A nanobody against the ribonuclease P protein of Zooshikella

The target is the Zooshikella protein component of ribonuclease P, the enzyme that trims the 5′ leader from precursor tRNA.

Target sequence: MRQVFPKRFRLLTSADYRCVFDQCSIRVPHKFLLMLASPSKSEQSRLGVIVSKKIAKKAVQRNRIKRLFRESYRLTHNQLPALDIVILARPGLTELENEQIFGLLRQSWQRLNKRAATQKYL

Starting nanobody: QVQLVESGGGLVQAGGSLRLSCAASGSILKYADTGWYRQAPGKQRELVAAIFVFLEEYYADSVKGRFTLSRDNAKNTVYLQMNSLKPEDTAVYYCNVIAEEEYWGQGTQVTVSS

Predicted complex (target, then binder):
Amino acid sequence: MRQVFPKRFRLLTSADYRCVFDQCSIRVPHKFLLMLASPSKSEQSRLGVIVSKKIAKKAVQRNRIKRLFRESYRLTHNQLPALDIVILARPGLTELENEQIFGLLRQSWQRLNKRAATQKYL
Amino acid sequence: QVQLVESGGGLVQAGGSLRLSCAASGSILKYADTGWYRQAPGKQRELVAAIFVFLEEYYADSVKGRFTLSRDNAKNTVYLQMNSLKPEDTAVYYCNVIAEEEYWGQGTQVTVSS
Repeated sequence: MRQVFPKRFRLLTSADYRCVFDQCSIRVPHKFLLMLASPSKSEQSRLGVIVSKKIAKKAVQRNRIKRLFRESYRLTHNQLPALDIVILARPGLTELENEQIFGLLRQSWQRLNKRAATQKYL
Repeated sequence: QVQLVESGGGLVQAGGSLRLSCAASGSILKYADTGWYRQAPGKQRELVAAIFVFLEEYYADSVKGRFTLSRDNAKNTVYLQMNSLKPEDTAVYYCNVIAEEEYWGQGTQVTVSS
């Protein structure tokens, strides 16, 4: 069963996003995106997405990328630790095909899990 | 390997100013996200300010209006201008650069006396 993306899995406010930036303990870089993460207040992860106009001027382009980020999270979130996660798009991401974007997201989720496991004794 | 060298820290009285510099080896800053973190004794490292290349500058609430982040791509250097310094700004300040990999400097001590 595919999981729905309800509000409990989302960063909803600017304060939620700022908390991730303020408390950021995990950074997972990639040429075309960046994941930032901090410990979650709950026992499950939440997702925020950032795709600026500097990355894509047209709203349809920004919405495509946001949708792909959210879909990748929806398919993966049961396997993620309790983190608040922000994904920032970087230049060049919109030029990739959807399958390529899902591939790099999958790699980034794996790296996030590895780094979270390494930091559990901090 | 990219190396980051921070400088410009030191001892300053409250109300004073310091300018931190972070020089990167290689020409990586043009496409990199850059920022400054700080860590006070017994506390976790916290983000102070960042330039995400394609976003607006980020500043922690505790430093807004007092600190200014800038970048000189020709000199491959990131700066943090710190004004109106307070004792609670005392910490080791670390330069952070995120390109395809993440890089950290060794840190520079900032001490603000009352």

The target's site has a hydrophobic centre, formed by Phe21 on a helix and Leu34, Leu36, Ile50 and Leu88 on strands. Its mostly basic rim includes Arg18, Arg27 and Arg90, along with the acidic Asp22. Both chains are numbered sequentially, without an antibody scheme. Nothing here was measured; structures and binding effects alike are computational predictions.

The first candidate makes A99Y and E102D in CDR3, where the Ala99 backbone hydrogen-bonds to target Arg90 and Glu102 pairs with target Arg27. The change is predicted to be neutral, so the starting design remains the parent sequence. The shorter Asp102 keeps the salt bridge, while Tyr99 only grazes the target.

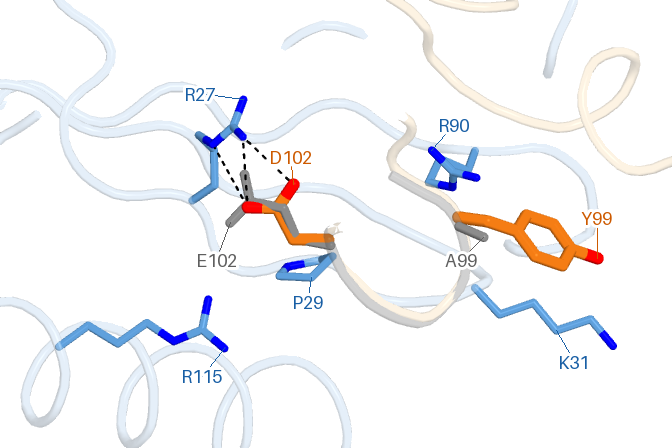
A99Y and E102D near target Arg27 and Arg90, with old side chains gray, new ones orange and target residues blue. Here and below, any dashes link polar atoms that lie close in one sampled model; some don't hold up in repeat predictions, and the text doesn't count them.

Next come D33E in CDR1 and Y58R in CDR2. Asp33 forms a salt bridge with target Arg90, and Tyr58 lies against target Arg18 and Phe21 while hydrogen-bonding to Asp22. This candidate scores above the parent sequence and replaces it. Glu33 keeps the bridge and also reaches target Leu34, while Arg58 pairs with target Asp22, despite the nearby Arg18. Either gain could be responsible.

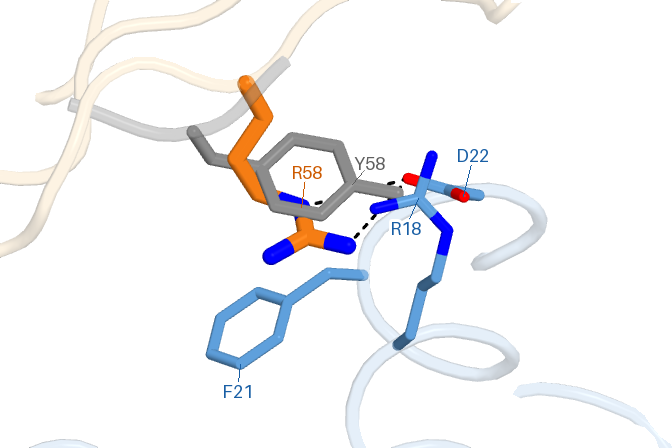
Y58R beside target Arg18, Phe21 and Asp22.

E33L replaces that partner of target Arg90, and F54Y alters a CDR2 ring resting on target Lys54, Ile55 and Pro91. The modelled interaction gets much weaker. Tyr54 keeps the ring's contacts and Leu33 still meets target Leu34, so the lost salt bridge is the likely cause.

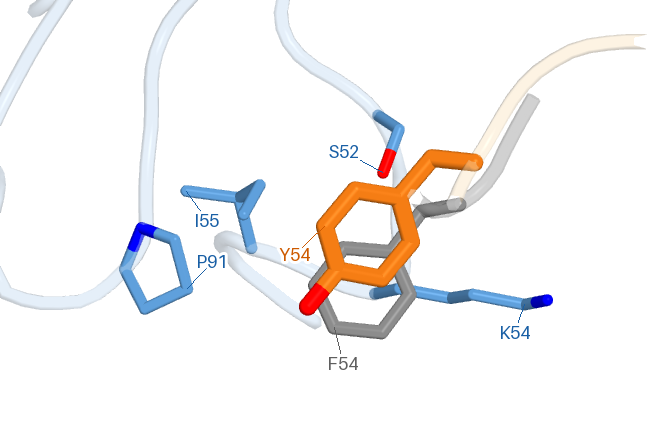
F54Y beside target Lys54, Ile55 and Pro91.

F54V shrinks the same ring, while N96Y and A99M change CDR3 residues that hydrogen-bond to target Arg27 and Arg90, respectively. The combination is predicted to be strongly deleterious. No reliable complex emerges, so the loss cannot be traced to one substitution.

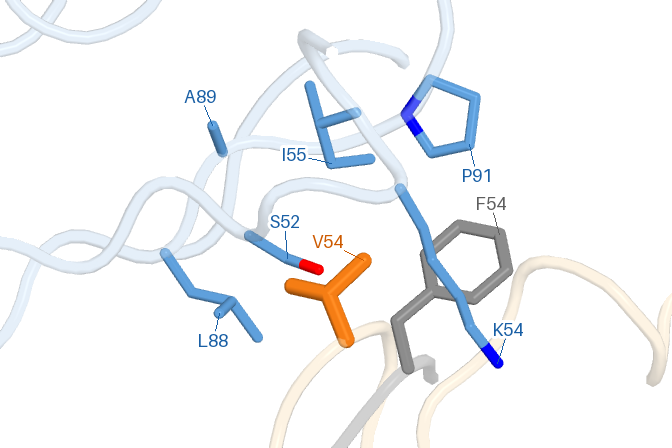
F54V laid onto the parent's pose, near target Lys54, Ile55 and Pro91.

In CDR2, L55F enlarges a leucine touching target Phe21 and Leu88, and R58E reverses the charge facing target Asp22. By the model, this candidate is far less likely to bind. Its placement is uncertain, leaving crowding of the hydrophobic centre and repulsion from Asp22 as conjectures.

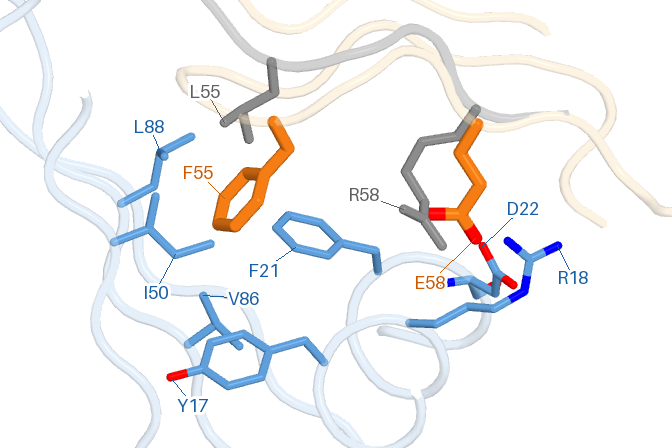
L55F and R58E superposed on the parent's pose, near target Phe21, Asp22 and Leu88.

F54W, A99W and E100G change the ring beside target Ile55, the alanine bonded to target Arg90 and a CDR3 glutamate lying against target Lys31. The result scores far below the parent sequence. There is no dependable pose to inspect, though two tryptophans may be hard to accommodate.

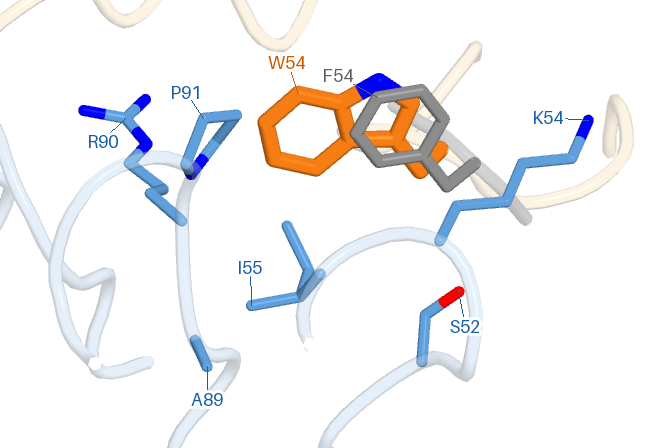
F54W placed on the parent's pose, near target Lys54, Ile55 and Pro91.

Y31D in CDR1 is paired with F54Y; both original rings touch target Pro91. Predicted binding is essentially unchanged. Asp31 makes only glancing contact, and Tyr54 sits as phenylalanine did. This tolerance points further to E33L as the cause of the earlier loss.

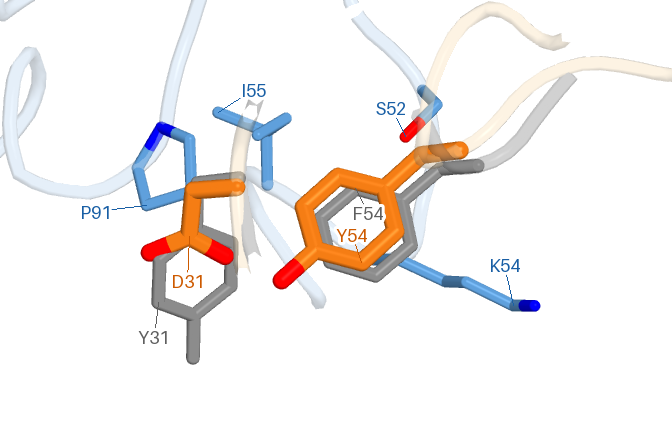
F54Y and Y31D with target Lys54, Ile55 and Pro91.

Y31N, R58Y and A99Y alter residues contacting target Pro91, Asp22 and Arg90, respectively. Together they are predicted to impair binding. Asn31 finds no lasting partner, Tyr58 trades the salt bridge for hydrogen bonds, and Tyr99 keeps the backbone bond. Binder Tyr37 and Asn96 release target Arg27, but other contacts form, and no single cause stands out.

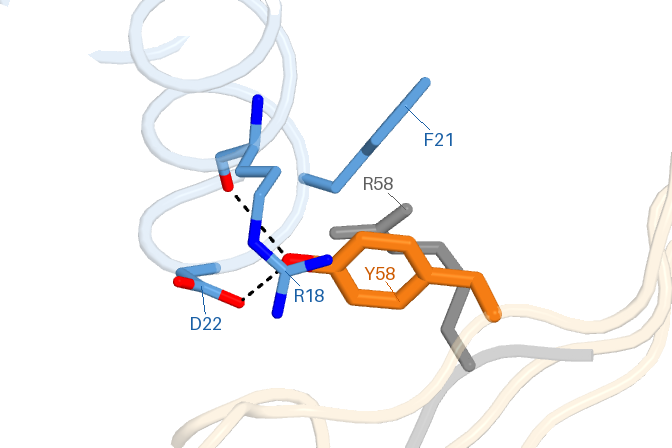
R58Y beside target Arg18, Phe21 and Asp22.

Y31F and F54S revisit the two rings on target Pro91. The modelled interaction becomes far weaker, with no well-defined complex. Lost packing at position 54 is conceivable, but this pair cannot show that a ring is required there.

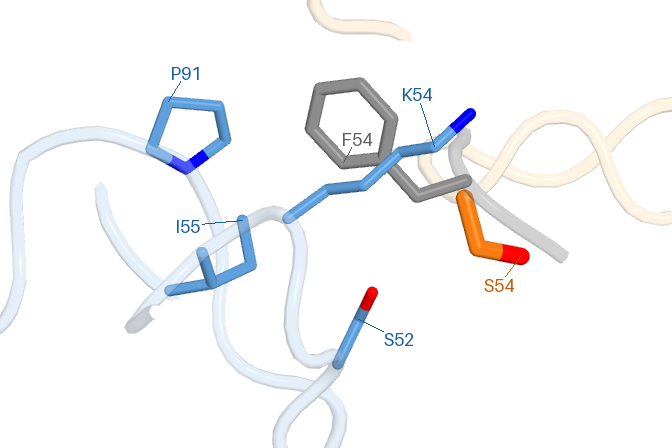
F54S overlaid on the parent's pose, near target Ser52, Ile55 and Pro91.

L55D puts a charge where leucine meets target Phe21 and Leu88, while A99S and E102H change partners of target Arg90 and Arg27. The set is predicted to impair binding severely. The nanobody docks differently, with Ser99 and His102 bonding to target Arg115 and Asp55 disengaged. An acid on a hydrophobic patch and a lost salt bridge could both disfavor the original arrangement.

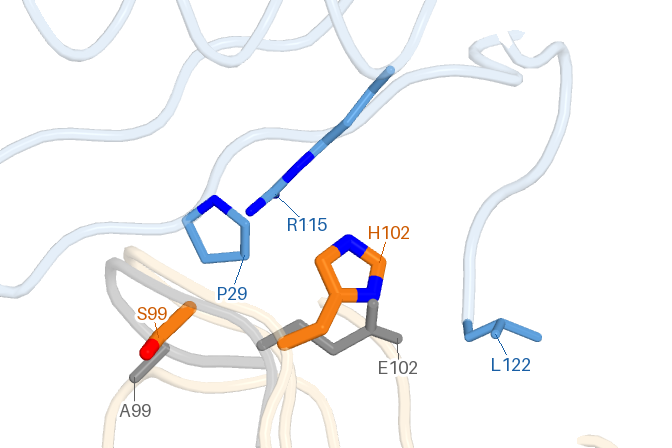
A99S and E102H near target Pro29, Arg115 and Leu122, with the old binder laid onto the new pose.

F54G removes the ring lying on target Lys54, Ile55 and Pro91, and R58Y replaces the arginine paired with target Asp22. The pair is predicted to be beneficial and enters the parent sequence. The Gly54 backbone hydrogen-bonds to target Ser52, and binder Val53 takes up the contact with Pro91. Tyr58 covers target Arg18, Phe21 and Asp22, hydrogen-bonding to the Arg18 backbone and to Asp22. Glycine may let the loop settle in a way valine and serine cannot, although none was tested alone.

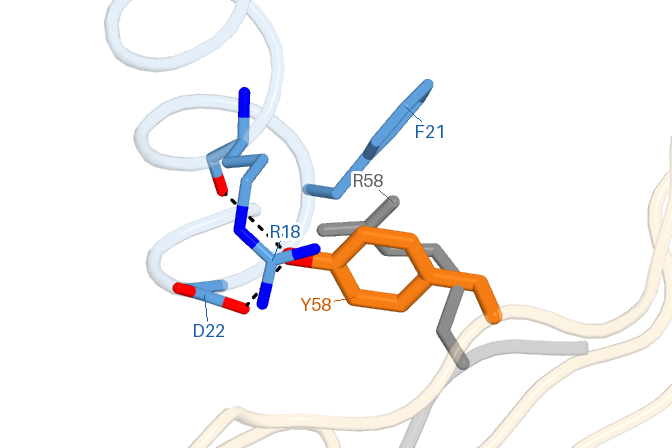
R58Y with target Arg18, Phe21 and Asp22.

A99L and E100D change the CDR3 neighbours that contact target Arg90 and Lys31. This candidate scores far below the new parent sequence. Leu99 retains the backbone bond, while Asp100 leaves Lys31 and just brushes target Pro29. These modest changes do not explain so large a drop.

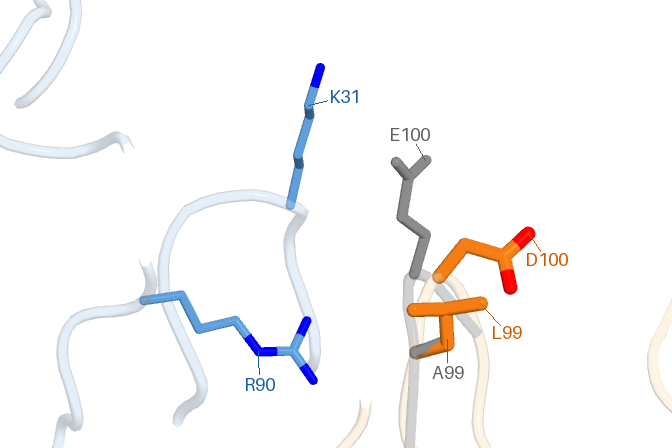
A99L and E100D near target Lys31 and Arg90.

Y31G removes a ring that now has no stable contact, while E100D and E102D shorten the acids at target Lys31 and Arg27. The modelled interaction gets stronger, and all three are carried forward. Gly31 and Asp100 hardly touch the target, but Asp102 holds Arg27, which regains hydrogen bonds from binder Tyr37 and Asn96. Tyr37 also meets target Cys24. That fuller network may explain the gain, and the acceptance of Asp100 here casts suspicion on Leu99 in the preceding candidate.

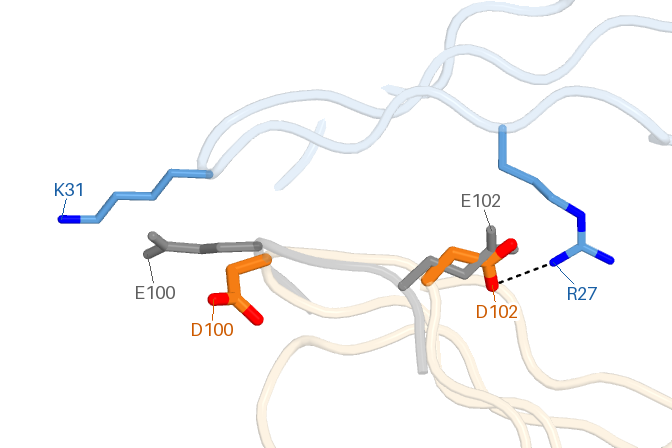
E102D and E100D near target Arg27 and Lys31.

F52I replaces a CDR2 ring spanning target Phe21, Leu36 and Leu88, and E101D shortens a CDR3 acid bridging target Arg111 and Arg115. The model makes this candidate much less likely to bind. Of those partners, Ile52 keeps only Phe21 and Asp101 only Arg115, so lost reach may matter at both positions.

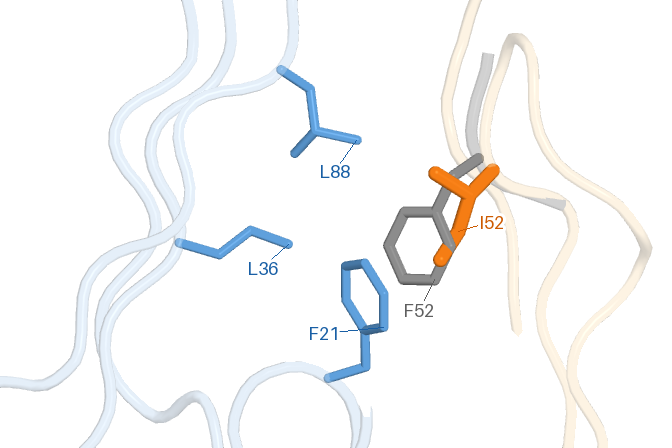
F52I beside target Phe21, Leu36 and Leu88.

I98V trims a CDR3 side chain lying on target Arg27, Pro29 and Leu34. With it, E101G removes the acid paired with target Arg111 and Arg115, and D102E lengthens the one at Arg27. The predicted effect is deleterious. Val98 keeps its backbone bond but rests only on Pro29, and Gly101 forms neither bridge. Glu102 picks up Arg115, apparently too little to compensate.

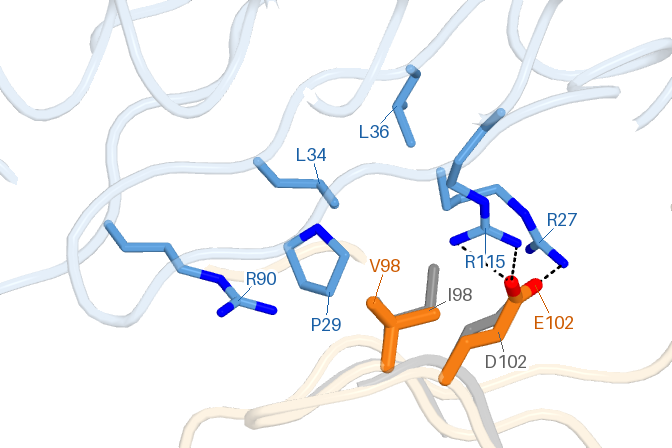
I98V and D102E among target Arg27, Pro29, Leu34 and Arg115.

G31Y and D100E restore the starting residues at two lightly engaged positions, while A99F enlarges the alanine bonded to target Arg90. Predicted binding falls sharply. Phe99 keeps the backbone bond, the restored residues add little, and binder Asp102 no longer packs against target Arg27. Bulk at position 99 is a suspect, but tyrosine was tolerated in the first candidate, so any penalty seems to depend on context.

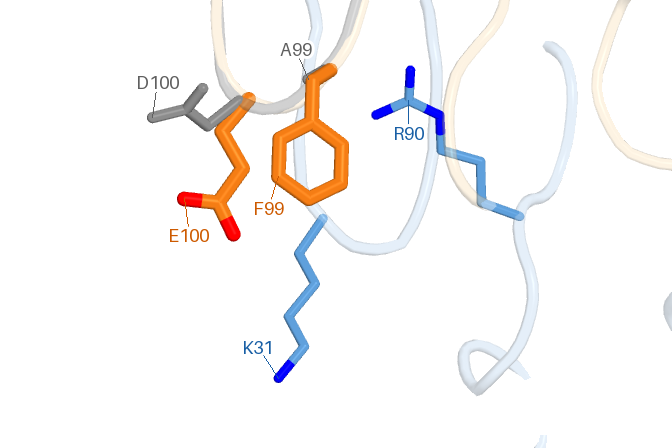
A99F and D100E near target Lys31 and Arg90.

The best design is therefore the thirteenth candidate, which carries Y31G, D33E, F54G, E100D and E102D relative to the start. It scores far above the starting nanobody, and its interface is confidently predicted.

Final sequence: QVQLVESGGGLVQAGGSLRLSCAASGSILKGAETGWYRQAPGKQRELVAAIFVGLEEYYADSVKGRFTLSRDNAKNTVYLQMNSLKPEDTAVYYCNVIADEDYWGQGTQVTVSS

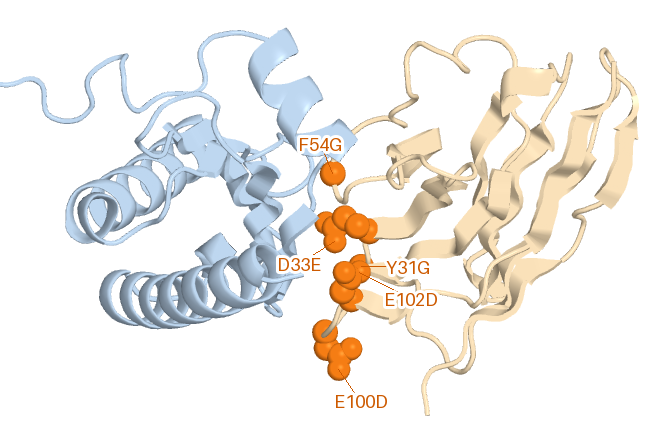
The final complex, with the target pale blue, the binder pale orange and side chains that differ from the start as orange spheres.

The predictions favor a binder that covers the hydrophobic centre and meets the surrounding arginines with acids. On the binder, that means an aromatic Phe52, aliphatic Leu55 and Ile98, and a residue at 58, such as tyrosine, that both packs against target Phe21 and bonds to Asp22. At the rim, Glu33 pairs with target Arg90, Glu101 spans target Arg111 and Arg115, and Asp102 holds target Arg27 with help from binder Tyr37 and Asn96. Gly54 and Ala99 bond through their backbones, so small residues suffice there.

The predictions argue against removing those acids, shortening binder residues 52, 98 or 101, or placing an acid at 55 or 58, and no candidate that enlarges residue 99 scores above its parent. Because every candidate combines substitutions, these preferences for single positions remain inferences.